# Side-chain swaps in a nanobody directed at a DinB-like protein

A phenylalanine at the end of a helix, just ahead of a loop rich in aromatic and charged side chains, marks the site examined here. The target is a DinB-like domain-containing protein from a Parcubacteria group bacterium, and the sequence may cover only one domain. The binder is a 120-residue nanobody. All structures and effects are computed by modelling the complex, and none is measured.

Target sequence: MFNEFNFIHPKMSEKDMKSFGFWEDKDSAWHIEDVWCMAHIMHLAGVFPSVGIARKNGWNKPISNGFSEFTVGKGKKKVFILNNFA

Starting nanobody: QVQLVESGGGLVQAGGSLRLSCAASGSVSRFFSMGWYRQAPGKQREVVATSRITGKTNYADSVKGRFTISRDNDKNTVDLQMNNLKPEDTADYYCRALTLSSDDGYDDYWGQGTQVTVSS

Folding the sequences together gives this model.
Amino acid sequence: MFNEFNFIHPKMSEKDMKSFGFWEDKDSAWHIEDVWCMAHIMHLAGVFPSVGIARKNGWNKPISNGFSEFTVGKGKKKVFILNNFA
Amino acid sequence: QVQLVESGGGLVQAGGSLRLSCAASGSVSRFFSMGWYRQAPGKQREVVATSRITGKTNYADSVKGRFTISRDNDKNTVDLQMNNLKPEDTADYYCRALTLSSDDGYDDYWGQGTQVTVSS
Repeated sequence: MFNEFNFIHPKMSEKDMKSFGFWEDKDSAWHIEDVWCMAHIMHLAGVFPSVGIARKNGWNKPISNGFSEFTVGKGKKKVFILNNFA
Repeated sequence: QVQLVESGGGLVQAGGSLRLSCAASGSVSRFFSMGWYRQAPGKQREVVATSRITGKTNYADSVKGRFTISRDNDKNTVDLQMNNLKPEDTADYYCRALTLSSDDGYDDYWGQGTQVTVSS
């Protein structure tokens, strides 16, 4: 099993997260904040030691809308983003 | 719009097996989550198993090791293989699916249910 890092739109309640299968005792999950960009995602997922370093490495860009998933760290980390469901 | 159609319910003796299937019809791209819920007479509806689009699965403690959820994203189907059935598994079983909406939100779909009865 990968180390999973889940980044969820702030309008999804904790009850709705369970309905999507994000069980609180089995998954890491963060509510996305308005000021975040992909660098925050990469830092919180442990890919870079700071937001600043992540920005310098090409992640100073908006968080993608909708559902995204990708693997980082040579397949050891899996990032899930559920943002702006539109 | 989306319709969920369950099948596979019925009467089975304790120790037996059943396979429930749920197929989504209509025009949808992807479901974030599909799963099975059940409601026994006089009880609240409870989650049995869920499968996220990512492949991660979760099970209620009472069914772990006996039930297996499986999902085919190409066909938009989710199945529940129920082995070593017990009378306590008797319930109406409901398929549920969650997808994105056109708004800043999500759509929640339920099937009509299929009855499973396990006789002793």

Residues are numbered sequentially along each chain, without an antibody numbering scheme. Every swap is in the binder. Each candidate is built on and compared with the reference, the best design up to that point, which is initially the starting nanobody.

1. Put simply, F32R+Y106W is predicted to make this binder stick to the target less tightly. In the reference, F32 of CDR1 lies against target F67 and L82, while Y106 of CDR3 touches target M12, D16 and F20 and hydrogen-bonds to D16. The candidate cannot be placed reliably on the target. A charge in the greasy patch around F32 is a plausible cause, but the bulkier tryptophan may also contribute.

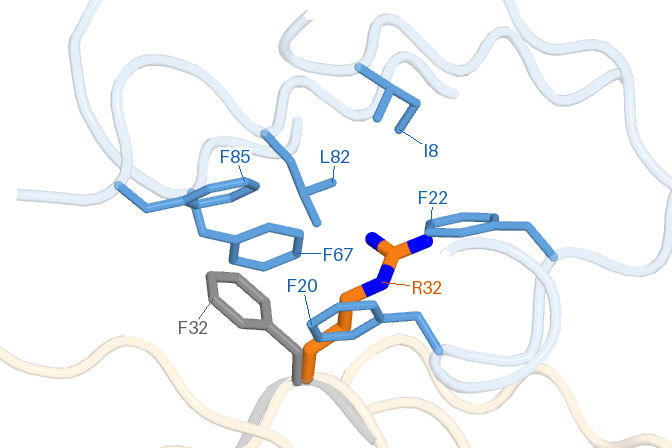
F32R overlaid on the reference pose near target F20, F67 and L82, with the old side chain gray, the new one orange and target residues blue. Dashes in these pictures mark polar contacts in a single prediction; the text counts only contacts that most of the models share.

2. If R52S+Y106R is introduced, the predicted verdict for binding is impairment. R52, in CDR2, forms salt bridges with target E4 and D27 and rests against target F22. Serine has neither its reach nor its charge, and arginine at 106 puts a charge beside target M12 and F20. No dependable complex emerges, and the two swaps cannot be told apart.

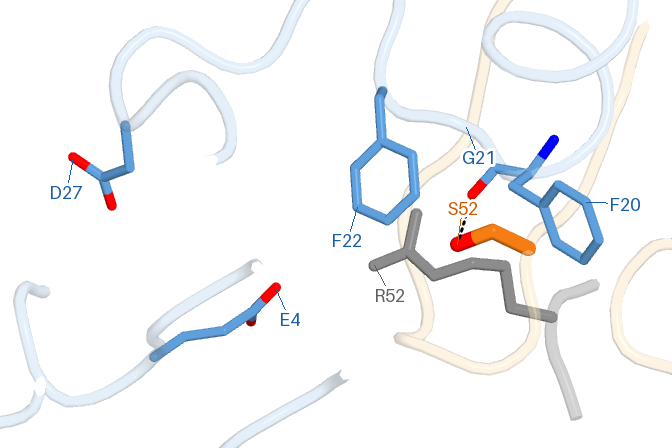
R52S with target E4, F22 and D27.

3. For R52Y, the computed effect on binding is unfavorable. Here position 52 changes alone, and the binding mode again becomes uncertain. Tyrosine could in principle lie against target F22, but it cannot form salt bridges with target E4 and D27, which suggests that bulk is no substitute for positive charge.

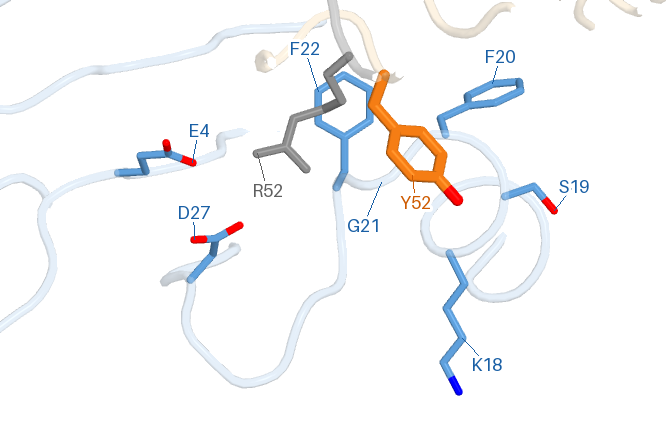
R52Y with target E4, F20, F22 and D27.

4. What R52D produces is weaker predicted binding. A short acidic side chain replaces the arginine that paired with target E4 and D27, probably turning attraction into repulsion. The model finds no convincing arrangement, and the starting nanobody remains the reference.

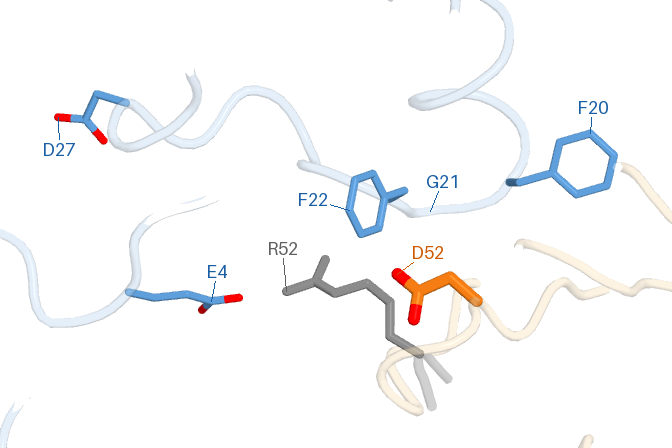
R52D with target E4, F22 and D27.

5. Variant L98I+S102A is annotated as affinity-enhancing in the model. In CDR3, L98 touches target F20, whereas I98 touches S19 as well. Position 102 stays peripheral, grazing target F85 and A86 as serine and G66 and F67 as alanine. The whole binder shifts: its F32 reaches target F80, its S33 hydrogen-bonds to the target S19 backbone, and its T50 meets target W23. Binder I53 leaves target F67, and binder K56 loses its salt bridge to target D27. The gain may come from this reseating and cannot be assigned to either swap. The candidate becomes the reference.

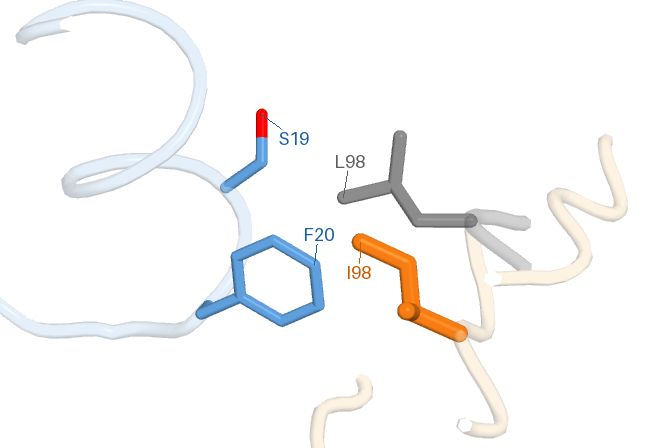
L98I with target S19 and F20.

6. Put simply, S33T is expected to tighten the binder's hold. This CDR1 residue stays in contact with target F20, while its hydrogen bond moves from the backbone of target S19 to that of F20. Threonine retains the hydroxyl and adds a methyl group, which may steady it beside the aromatic ring. The swap is carried forward.

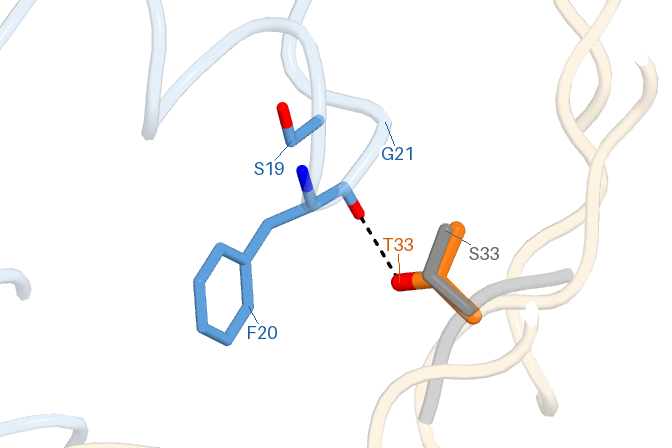
S33T with target S19, F20 and G21.

7. If I98V is introduced, binding is predicted to suffer. Valine keeps the contact with target F20 but loses the one that isoleucine makes with target S19. Since both side chains are branched at the same carbon, the missing carbon atom probably leaves this spot less well filled. I98 stays.

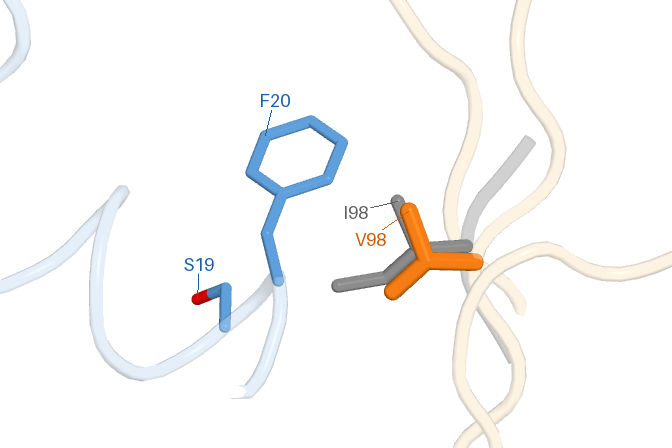
I98V with target S19 and F20.

8. For I98P+S101Y, the computed effect on binding is about neutral. Proline touches target S19 and F20, as isoleucine does, and CDR3 position 101 only brushes target N84 as either serine or tyrosine. Binder L100 gains contact with target G66, while binder Y106 loses target F20. The preserved contacts at 98 may explain the tolerance, although opposing effects of the two swaps could cancel. The reference is unchanged.

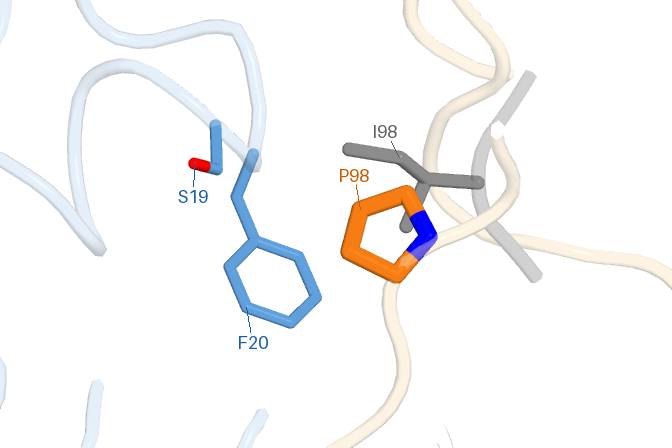
I98P with target S19 and F20.

9. What R52T produces is much weaker predicted binding. In the current reference, R52 pairs with target E4 and D27, hydrogen-bonds to the target G21 backbone, and lies along G21 and F22. Threonine is short and uncharged, so it is unlikely to sustain this network, and the candidate has no trustworthy placement.

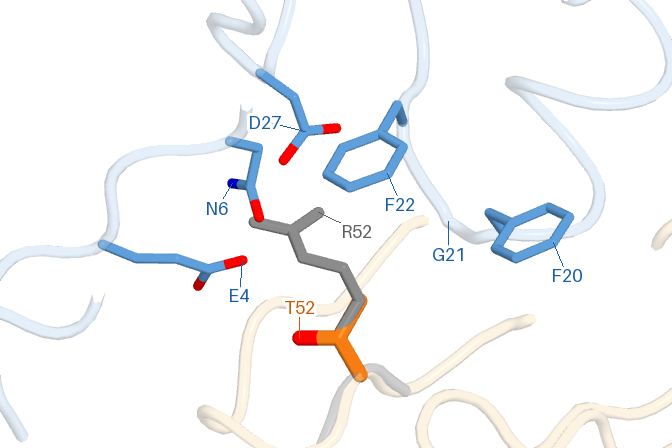
R52T overlaid on the reference pose, with target E4, G21, F22 and D27.

10. Variant R96Y is annotated as lowering the predicted affinity. R96, at the base of CDR3, hydrogen-bonds to target S19. Tyrosine sits against that residue and bonds to its backbone. Binder T50 gains target G21, while binder Y106 loses both its contact and its hydrogen bond with target D16. These mixed changes do not clearly explain the decline, and R96 is retained.

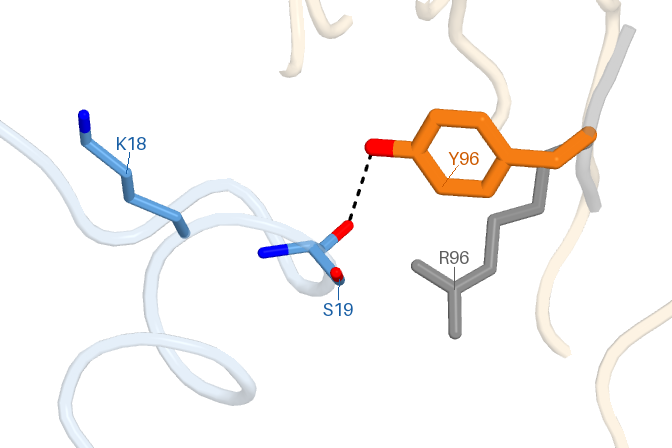
R96Y with target K18 and S19.

11. Put simply, T50F is predicted to make this binder stick far less tightly. T50, in CDR2, touches target W23 and hydrogen-bonds to it. Phenylalanine removes the hydroxyl and probably needs more room than the spot offers, even with an aromatic neighbor available. The model cannot settle on a complex.

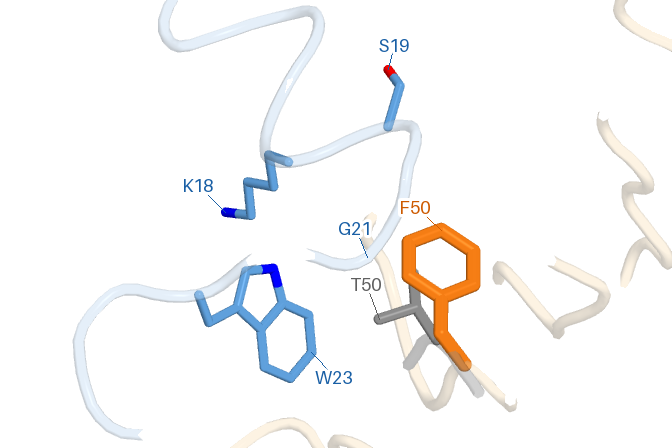
T50F with target S19, G21 and W23.

12. If R52G is introduced, the predicted verdict is severe impairment. Glycine has no side chain to reach target E4, D27, G21 or F22, and the binding mode is left unresolved. As small, aromatic and acidic replacements all fare worse, the position appears to need arginine's combination of length and positive charge.

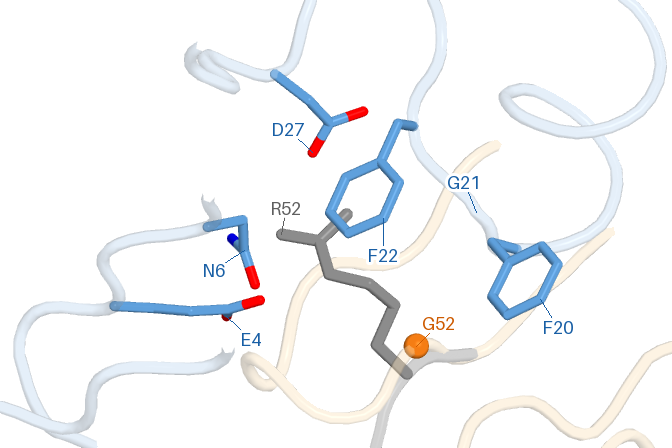
R52G overlaid on the reference pose, with target E4, G21, F22 and D27.

13. For N58V, the modelled effect on binding is unfavorable. N58, in CDR2, hydrogen-bonds to target D27 and the G21 backbone and touches target W23 and K26. Valine touches target W23 and E24, but its side chain cannot hydrogen-bond. Binder K56 meets target D25, and binder K64 forms a salt bridge with target E24. However, binder D61 also approaches that like-charged glutamate, and binder R52 no longer lies against target G21. The lost amide bonds probably outweigh the gains.

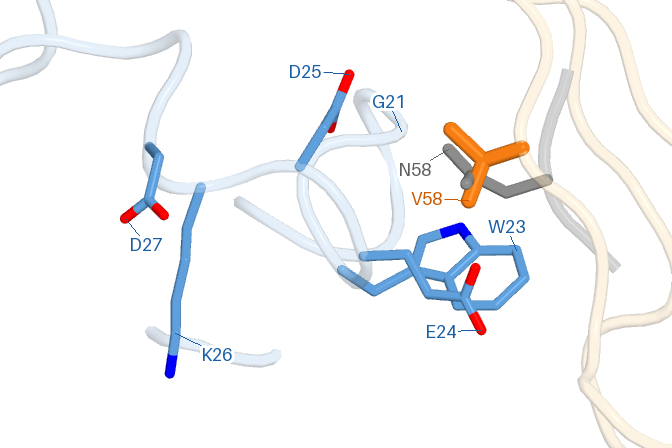
N58V with target G21, W23, E24, K26 and D27.

14. What R52F+T54R produces is far weaker computed binding. Phenylalanine removes the charge that pairs with target E4 and D27. Arginine replaces T54, a small CDR2 residue that hydrogen-bonds to target E4 and touches target E4 and F80. No credible complex results, so a positive charge moved to 54 does not appear to compensate. The loss of R52 could suffice, leaving the effect of T54R alone unknown.

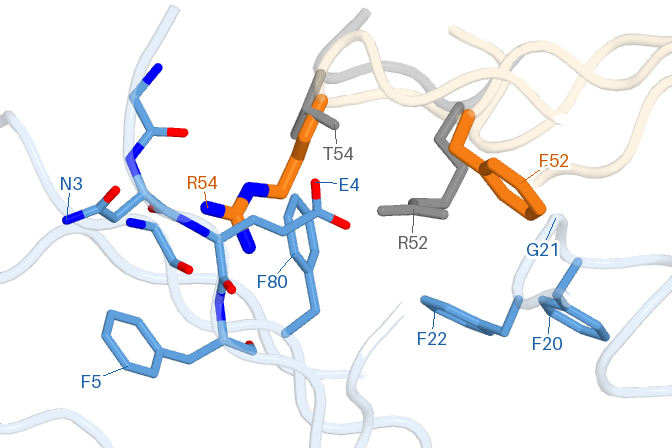
T54R and R52F overlaid on the reference pose, with target F2, E4, F22 and F80.

15. Variant T54S is annotated as raising the predicted affinity. Serine keeps the hydrogen bond to target E4 and the contact with target F80, but presses less against E4. Binder I53 regains target F67. Binder L100 meets target G66 and trades its packing against target F67 for a backbone-to-backbone hydrogen bond with it. Removing the methyl group may let the binder settle more comfortably. This candidate becomes the reference.

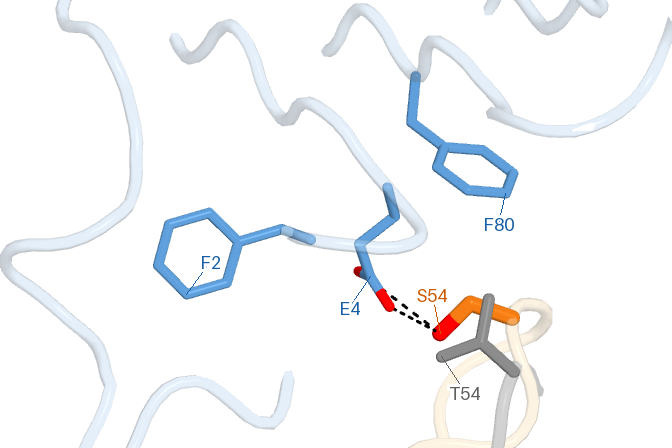
T54S with target F2, E4 and F80.

16. Put simply, K56P+G105Y is expected to loosen the binder's hold. K56, in CDR2, only skims target E4 and D25, and proline only skims E4. G105, in CDR3, has little contact with target N84, whereas tyrosine lies against target F85 and A86. The added contact does not explain the decline. Losing a positive charge near acidic residues, or restricting the backbone of either loop, may be responsible. Neither swap is kept.

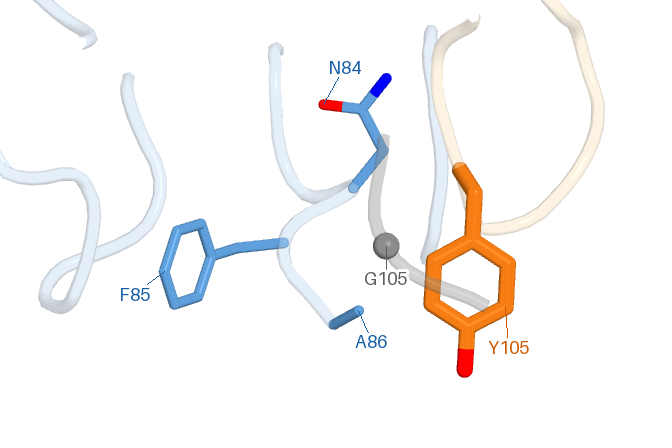
G105Y with target N84, F85 and A86.

17. If Y106M is introduced, the predicted verdict for binding is improvement. Tyrosine touches target D16 and F20 and hydrogen-bonds to D16, while methionine keeps only F20. Binder K56 recovers its salt bridge with target D27, and binder A102 meets target N65, although binder T50 lies less closely against target W23. The bond to D16 is evidently dispensable, and a flexible nonpolar side chain may allow a better fit elsewhere. The swap is carried forward.

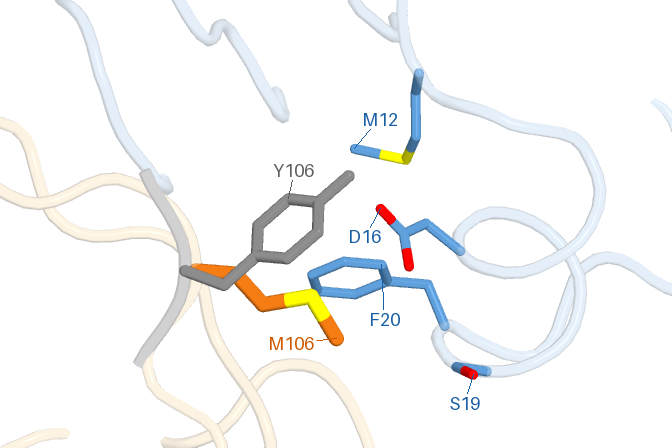
Y106M with target M12, D16 and F20.

18. For S54T+L100P, the computed effect on binding is strongly unfavorable. Threonine keeps target E4 and F80 but loses target F2. In CDR3, L100 touches target G66, L82, N83 and N84 and bonds to the F67 backbone. Proline instead touches target F20, F67 and L82 and lacks that bond. Binder S101 gains a hydrogen bond to target N84, and binder K64 moves away from the like-charged target K26. However, binder T50 loses its bond to target W23, and binder I53 leaves target F67. Both swaps may contribute, since one reverses an earlier gain and the other removes the backbone NH commonly needed to pair with a strand.

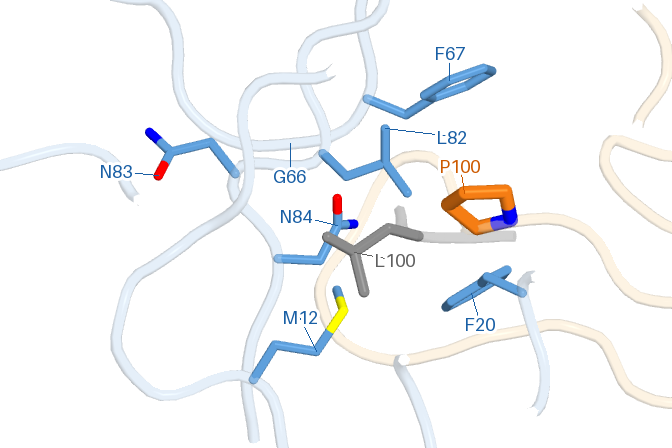
L100P with target F20, G66, F67, L82 and N84.

The best design overall is candidate 17, which carries S33T+T54S+L98I+S102A+Y106M. Its interface is modelled with confidence, and its predicted binding is far better than that of the starting nanobody.

Final nanobody: QVQLVESGGGLVQAGGSLRLSCAASGSVSRFFTMGWYRQAPGKQREVVATSRISGKTNYADSVKGRFTISRDNDKNTVDLQMNNLKPEDTADYYCRAITLSADDGMDDYWGQGTQVTVSS

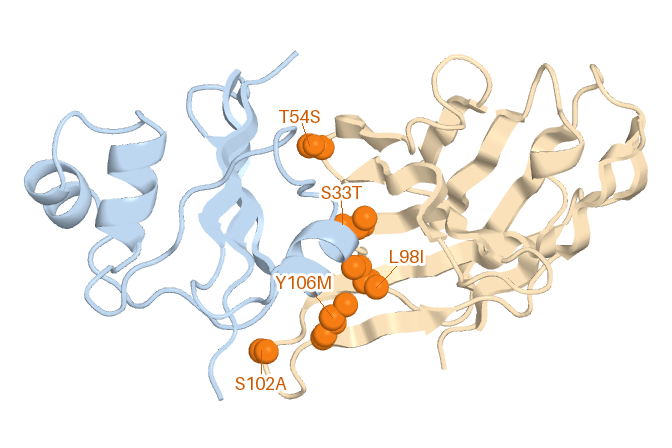
The final complex, with the target pale blue, the binder pale orange and side chains that differ from the start as orange spheres.

The predictions favor a binder that combines a polar anchor with close nonpolar packing. The anchor is arginine at binder position 52, which spans target E4, D27, G21 and F22, and every candidate lacking it fares worse. Around it, small polar side chains suit the target: threonine at 50 for W23, serine at 54 for E4, and asparagine at 58 for G21 and D27. Binder K56 adds a salt bridge to target D27.

Target F20 is best served by threonine at binder position 33, isoleucine at 98 and methionine at 106, with arginine at 96 bonding to the adjacent target S19. Binder F32 lies among target F20, F22, F67, F80 and L82, and binder L100 pairs with the target F67 backbone, although neither is varied alone.

The predictions argue against replacing R52, placing a large ring at 50, removing the amide at 58, shortening 98 to valine, or using tyrosine at 96. Charge at 32 and proline at 56 or 100 are also suspect, on the weaker evidence of paired swaps.